User: The target is the enamine deaminase RidA from the Bacteroidota/Chlorobiota group.

Target sequence: MRIIQTENMLAPNGHYSQCIEHNGILYLSGQLPIDPQTKTIPRTISEQTILVLKNIASILHEAGSDKNNVLQGRIYIPSIKLWDEVNTVYSKFFGTHQPVRCIIPTNELHYGALIEIEVTAILKP

Starting minibinder: NMSPADQALYKEFYDMANKALDDGMEPIDAQHALNKAVEKKYGDDDRVAMTYYDAFVQVVLERQ

The predicted pose of the binder on its target:
């Protein structure tokens, strides 16, 4: 088991790890659309989705993986009405790669975020 | 090309952001708290929200 933390992201604010690797499988904590430099959240759902996916890509890269090695995505949104805008950004990000996926309507996310994404991935071969 | 009213809003939000960070709040906590305060005072107005976001981010960048 290997614990992975990128240098340019804050330590987890709570009892969790950013990423754990075990037997070539990467388990990422849910990512919020927080800019790692400014520690702020962008205003719009499209900007938030872009930033969440960028943050995930950074963690995957540090771990020795990439977006093409994502197996599963869980997408948490406080309103299903946001899904179409989220899906536009999400599908463009993965392109022809199609991880298994679940959409979970929630109550309020931390800091008033409009999206949180949790992924499971594998190391690059 | 900001109107005088937009300039006054920006200054208000700029001063609020600096006060919160001077008081030792982390940027993410300050942003969340002030988002709620701005929404309560001015309602759900895209122009006000954008002006607040721009002012808040500017304050954070100046402190880096």

All structures and binding effects here come from computer predictions rather than measurements.

Would the binder's H32Y variant be a stronger or a weaker candidate?

Expert: Stronger, by prediction, so it becomes the working design. On binder helix 2, H32 rests against target Y111 and hydrogen-bonds to its backbone. Tyrosine trades that bond for one to target E108 and lies against both Y111 and G112. Its longer reach probably suits this loop.

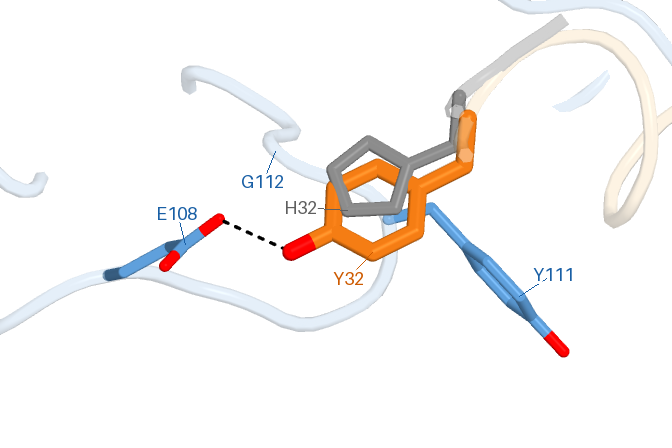
H32Y beside target E108, Y111 and G112, with the old side chain gray, the new one orange and target residues blue. In every panel, a dashed line is a polar contact in that particular model; the text counts only contacts that most of the models share.

User: Should I prioritize Q31H when choosing which binders to make?

Expert: No, predicted binding falls sharply. Like glutamine, histidine at this helix 2 position touches target T40 and bonds to the I41 backbone. However, the binder shifts, and its I28 loses contact with target K39 and T40, including a backbone hydrogen bond to K39. The ring may fit only at that neighbor's expense.

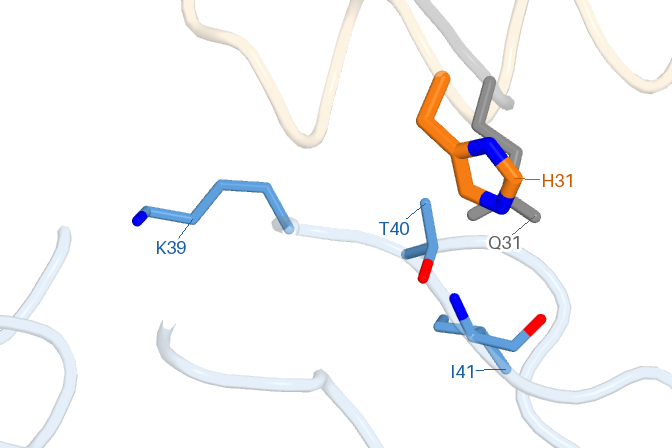
Q31H with target K39, T40 and I41.

User: Does Y32I weaken or strengthen binding?

Expert: It greatly weakens predicted binding, and the binder has no reliable placement. Isoleucine lacks the hydroxyl that bonds to target E108 and the ring that covers Y111 and G112, which may explain the loss.

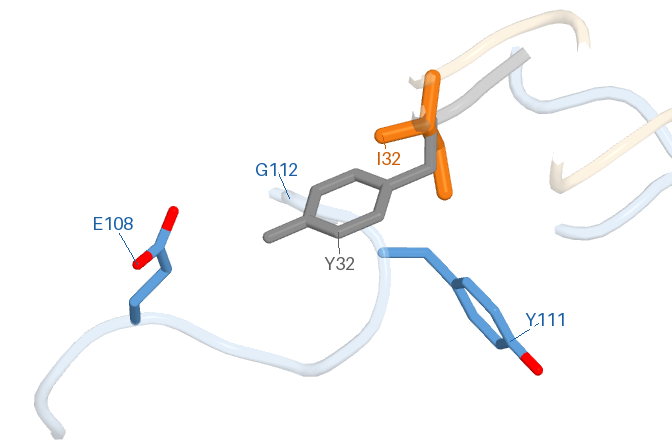
Y32I with target E108, Y111 and G112.

User: Would combining D29L, Y32F and F56R give a stronger or a weaker candidate?

Expert: Much weaker, the predictions suggest, with no dependable bound arrangement. Beforehand, binder D29 only grazes target Y111, while F56 on helix 3 leans on target T40. Phenylalanine at 32 cannot keep the bond to target E108, and arginine at 56 replaces a ring with a charge, but the swaps' effects cannot be separated.

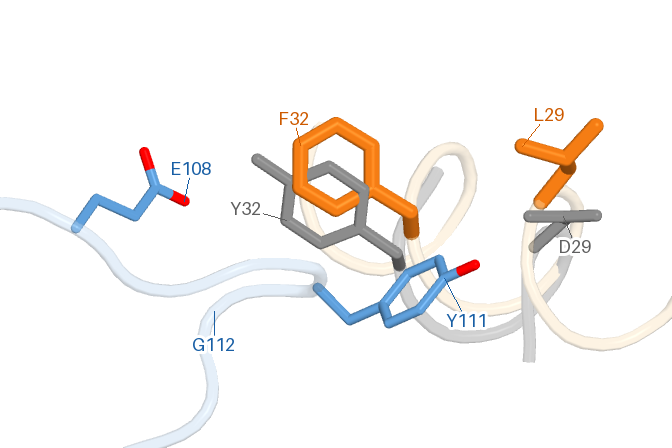
Y32F and D29L overlaid on the earlier pose, with target E108, Y111 and G112.

User: Does L9A deserve priority?

Expert: Yes, predicted binding rises, and L9A joins H32Y in the working design. Neither leucine nor alanine at this helix 1 position keeps consistent contact with the target, so the contacts do not explain the gain.

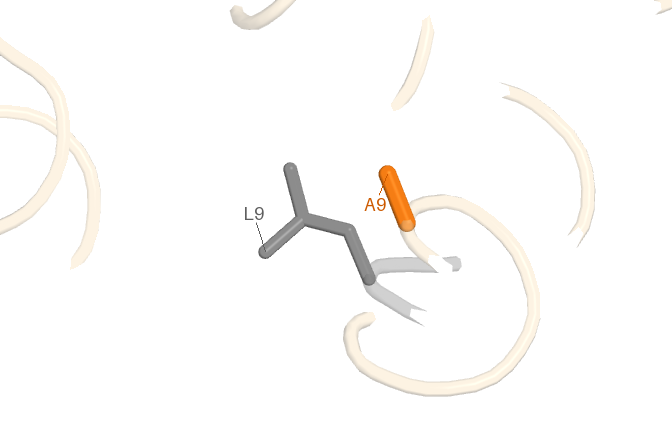
L9A, with no target residue near enough to draw.

User: Does I28D weaken or strengthen binding?

Expert: It severely weakens modelled binding, leaving the binder's placement uncertain. From helix 2, I28 nestles among target I34, K39, T40, I41 and Y111. Aspartate would put a charge against a largely nonpolar patch, where shedding its water is probably costly.

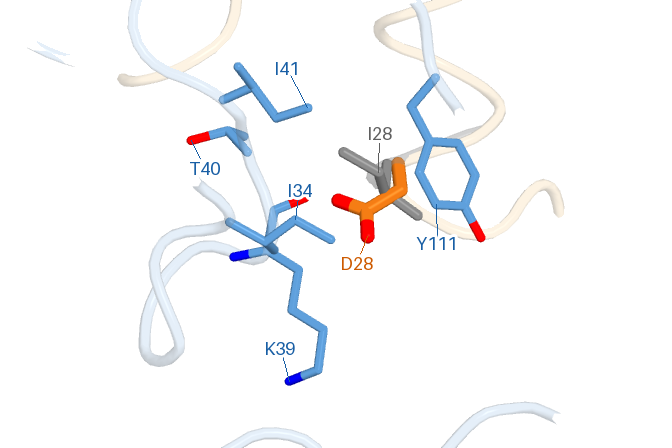
I28D overlaid on the earlier pose, with target I34, K39, T40, I41 and Y111.

User: Would a variant with I28E, D46L and V60S be stronger or weaker?

Expert: Far weaker, by prediction, and no convincing complex emerges. On helix 3 of the working design, D46 just brushes target R43 and V60 sits against target T38. A negative charge at binder position 28 is again a plausible cause, though the other swaps may contribute.

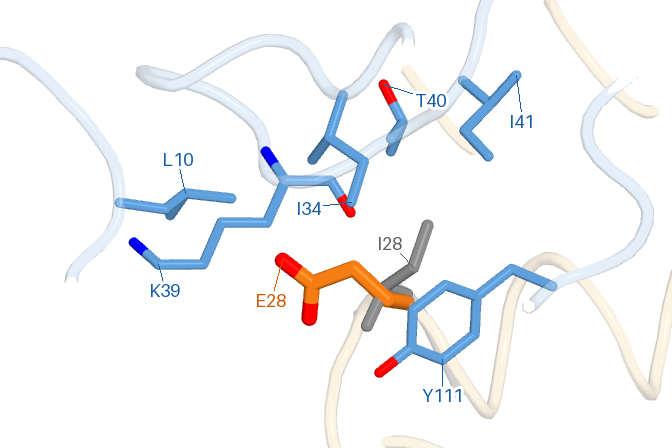
I28E overlaid on the earlier pose, with target L10, I34, K39, T40, I41 and Y111.

User: Should I prioritize Y53E?

Expert: No, computed binding falls. Y53 on helix 3 lies against target P42. Glutamate instead contacts target R43 and bonds to its backbone, but sits near the like-charged target E47, and binder M50 loses its contact with R43. Repulsion and lost packing may outweigh the new bond.

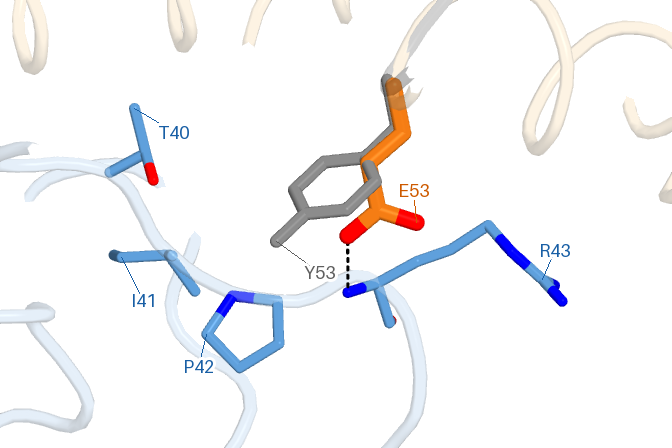
Y53E with target T40, I41, P42 and R43.

User: Does P27V weaken or strengthen binding?

Expert: It strengthens predicted binding and enters the working design. Both residues touch target K39 from helix 2. Binder I28 actually loses its backbone bond to K39 and its packing against target K39 and T40, so the contacts offer no clear reason for the improvement.

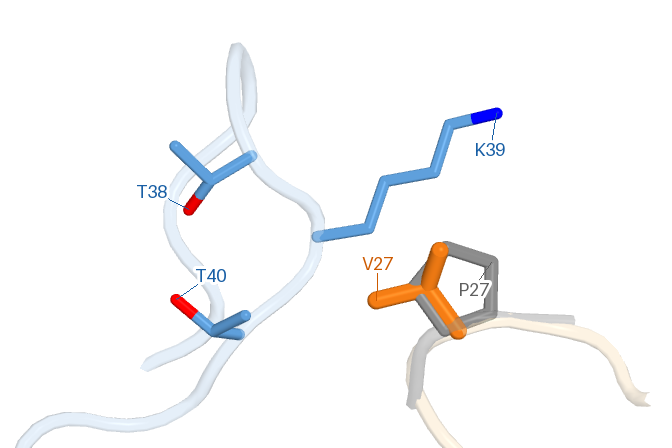
P27V with target T38, K39 and T40.

User: Would A49Y make a stronger or a weaker candidate?

Expert: Weaker, according to the prediction. A49 on helix 3 hardly reaches target R43, whereas tyrosine presses against it, and binder D44 gains a salt bridge to it. Meanwhile, binder M50 loses contact with R43, and binder K36 loses its salt bridge to target E108. Accommodating the ring may cost more than it returns.

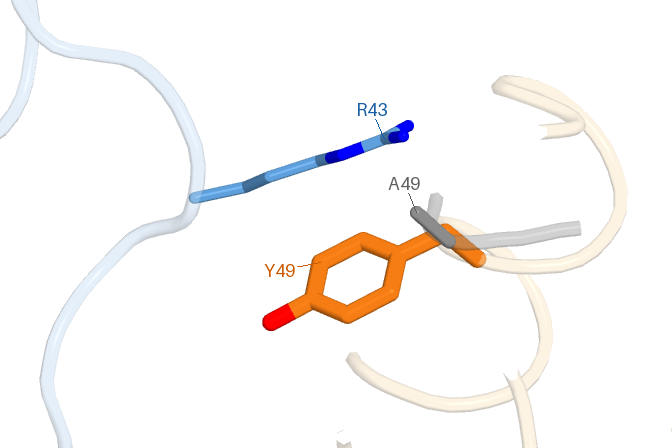
A49Y with target R43.

User: Should I prioritize I28L, Q31Y and Y32H together?

Expert: No, expected binding drops steeply, with no trustworthy fit to the target. These helix 2 swaps reshape the side chain facing target I34, I41 and Y111, replace the glutamine bonded to the I41 backbone, and remove the tyrosine bonded to target E108. Y32H undoes an earlier gain, but no single swap can take the blame.

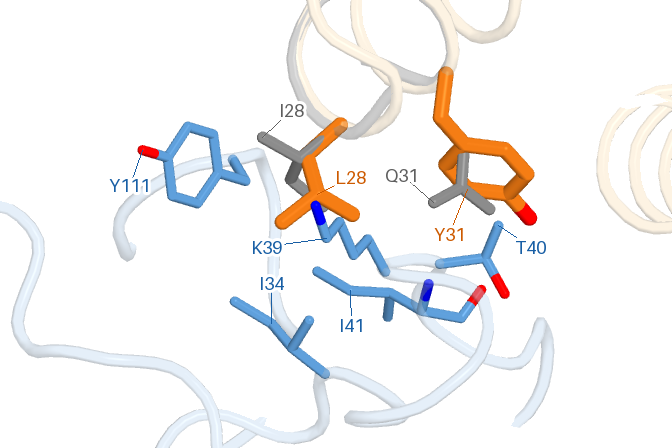
Q31Y and I28L overlaid on the earlier pose, with target I34, K39, T40, I41 and Y111.

User: Does Q64Y weaken or strengthen binding?

Expert: It weakens computed binding. Q64, in the binder's terminal loop, hydrogen-bonds to the backbone of target Q37. Tyrosine keeps such a bond and adds packing against Q37, so the contacts leave the decline unexplained.

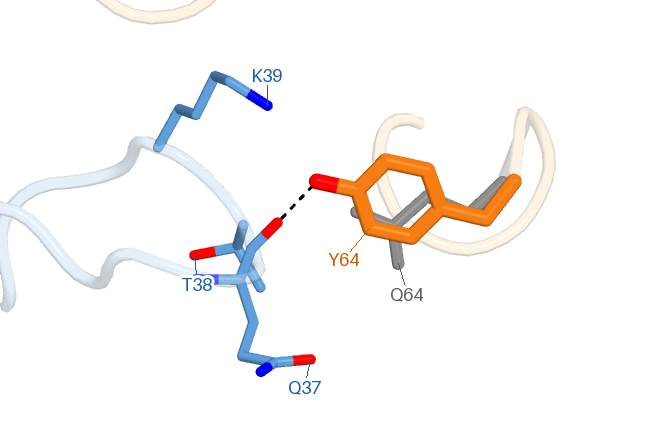
Q64Y with target Q37, T38 and K39.

User: With L9A and P27V now present, would Y32I be stronger or weaker?

Expert: Again far weaker, by prediction. Isoleucine still touches target Y111 but gives up the E108 bond and the G112 contact. Binder K36 also loses its salt bridge to E108, and binder M50 parts from target R43. Nonpolar contact with Y111 alone seems a poor substitute for tyrosine.

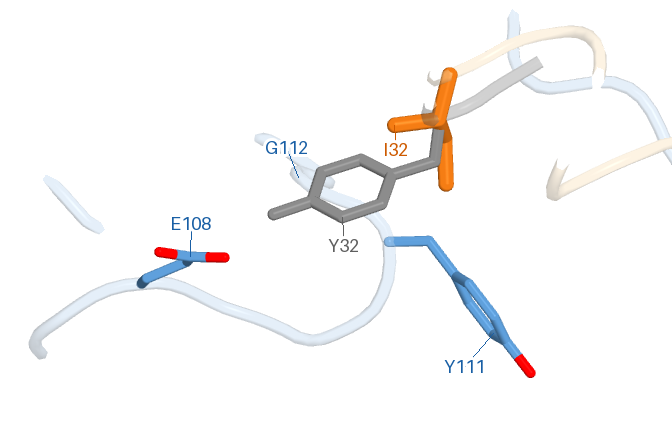
Y32I beside target E108, Y111 and G112.

User: Is Q31M worth prioritizing?

Expert: No, predicted binding falls a long way, and the bound orientation is unresolved. Methionine is similar in length to glutamine but lacks the amide that bonds to the backbone of target I41. Together with Q31H, this suggests that the site needs both hydrogen bonding and a suitable shape.

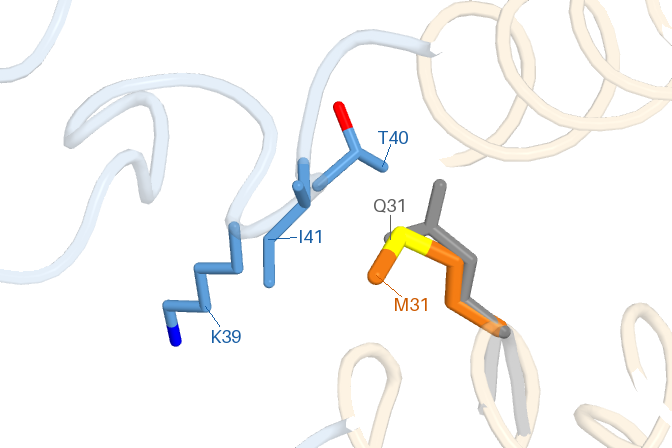
Q31M overlaid on the earlier pose, with target K39, T40 and I41.

User: Do I28T, D29S and L34G together weaken or strengthen binding?

Expert: They strengthen modelled binding, and all three helix 2 swaps enter the working design. T28 keeps the contacts with target I34, I41 and Y111 and adds a hydrogen bond to the K39 backbone. Binder position 29 still only skims Y111, and binder position 34 still makes no lasting contact. Binder V57 now meets target T40, while binder K36 loses its salt bridge to target E108. Threonine's ability to both pack and bond may help, but its effect is not isolated.

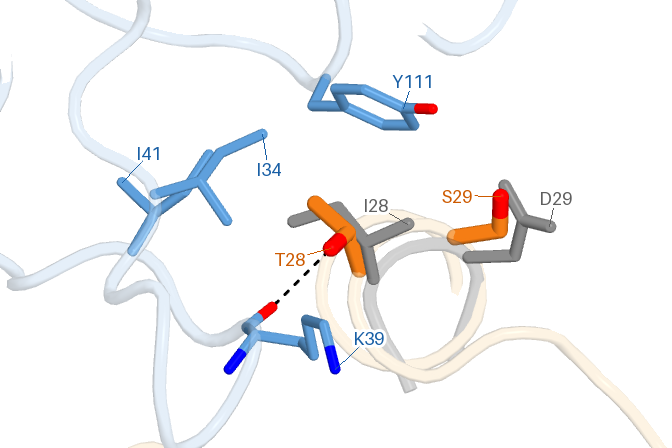
I28T and D29S with target I34, K39, I41 and Y111.

User: Would T28I, Y32A and V57K give a stronger or a weaker candidate?

Expert: Much weaker, as predicted. Isoleucine at 28 adds contact with target T40 but drops the K39 bond. Alanine at 32 retains only target Y111, and lysine at 57 has no stable contact. A new salt bridge from binder D46 to target R43 does not compensate. Losing tyrosine probably matters, given Y32I, though its share is unknown.

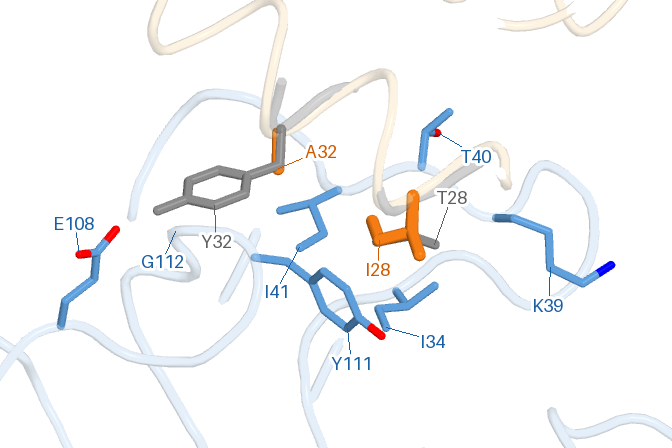
T28I and Y32A with target I34, K39, T40, I41, E108, Y111 and G112.

User: Should I prioritize V57N?

Expert: No, expected binding falls. V57 on helix 3 fits against target T40, which asparagine scarcely contacts. A polar amide is probably a poorer partner than valine for that threonine's methyl group.

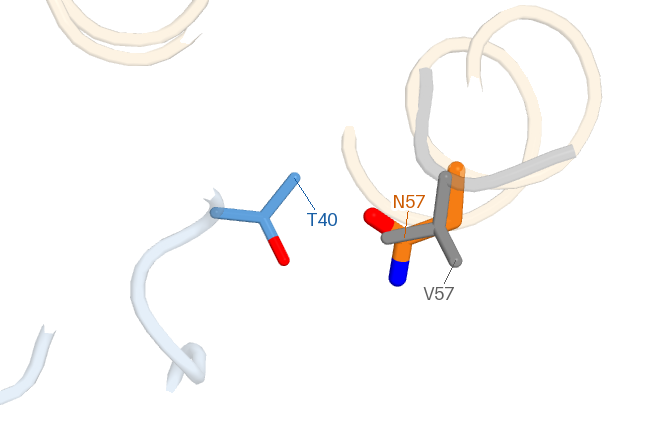
V57N with target T40.

User: Does combining Y32D, A49K and Q64M weaken or strengthen binding?

Expert: It greatly weakens predicted binding, with no credible placement of the binder. Aspartate at 32 would remove the ring and bring negative charge toward target E108, lysine at 49 could repel target R43, and methionine at 64 lacks glutamine's amide for bonding to target Q37. Any of these could contribute.

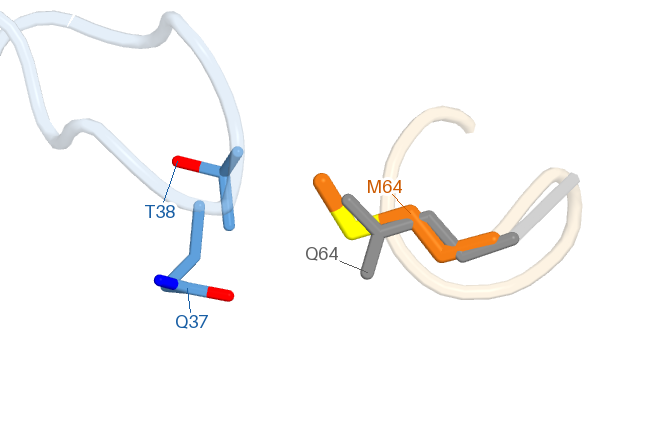
Q64M overlaid on the earlier pose, with target Q37 and T38.

User: Which design comes out best overall?

Expert: The working design carrying L9A, P27V, I28T, D29S, H32Y and L34G, which is predicted to bind far better than the start, with a confidently modelled interface.

Final sequence: NMSPADQAAYKEFYDMANKALDDGMEVTSAQYAGNKAVEKKYGDDDRVAMTYYDAFVQVVLERQ

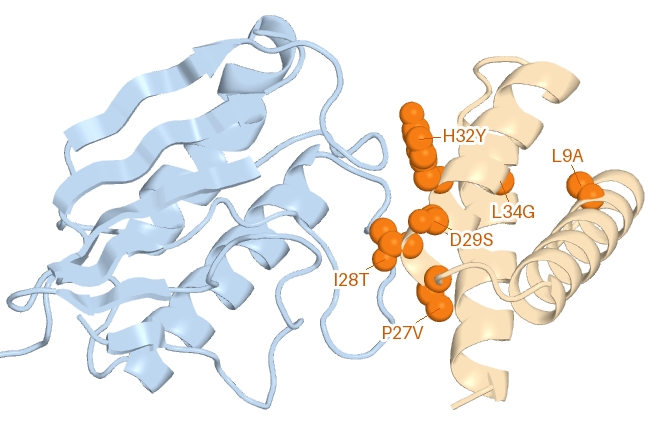
The final complex, with the target pale blue, the binder pale orange and side chains that differ from the start as orange spheres.

User: What does this target want from a binder?

Expert: The predictions favor close packing and well-placed hydrogen bonds from binder helix 2 to the target's loops. Binder position 32 does best with tyrosine, covering target Y111 and G112 while bonding to E108. Position 31 favors glutamine, bonded to the backbone of target I41. Position 28 suits an uncharged, branched residue against target I34, I41 and Y111. The best design has threonine there, introduced alongside binder S29 and G34. Valine at 27 and alanine at 9 are also favored, for unclear reasons.

Helix 3 supplies largely nonpolar support: binder Y53 against target P42 and R43, M50 against target R43, F56 and V57 against target T40, and V60 against target T38. Of these, only Y53 and V57 are tested individually. At the binder's end, glutamine is preferred to tyrosine beside target Q37.

The predictions argue against negative charge at binder positions 28 and 53, histidine or methionine at 31, replacing tyrosine at 32, a bulky tyrosine at 49, and asparagine at 57.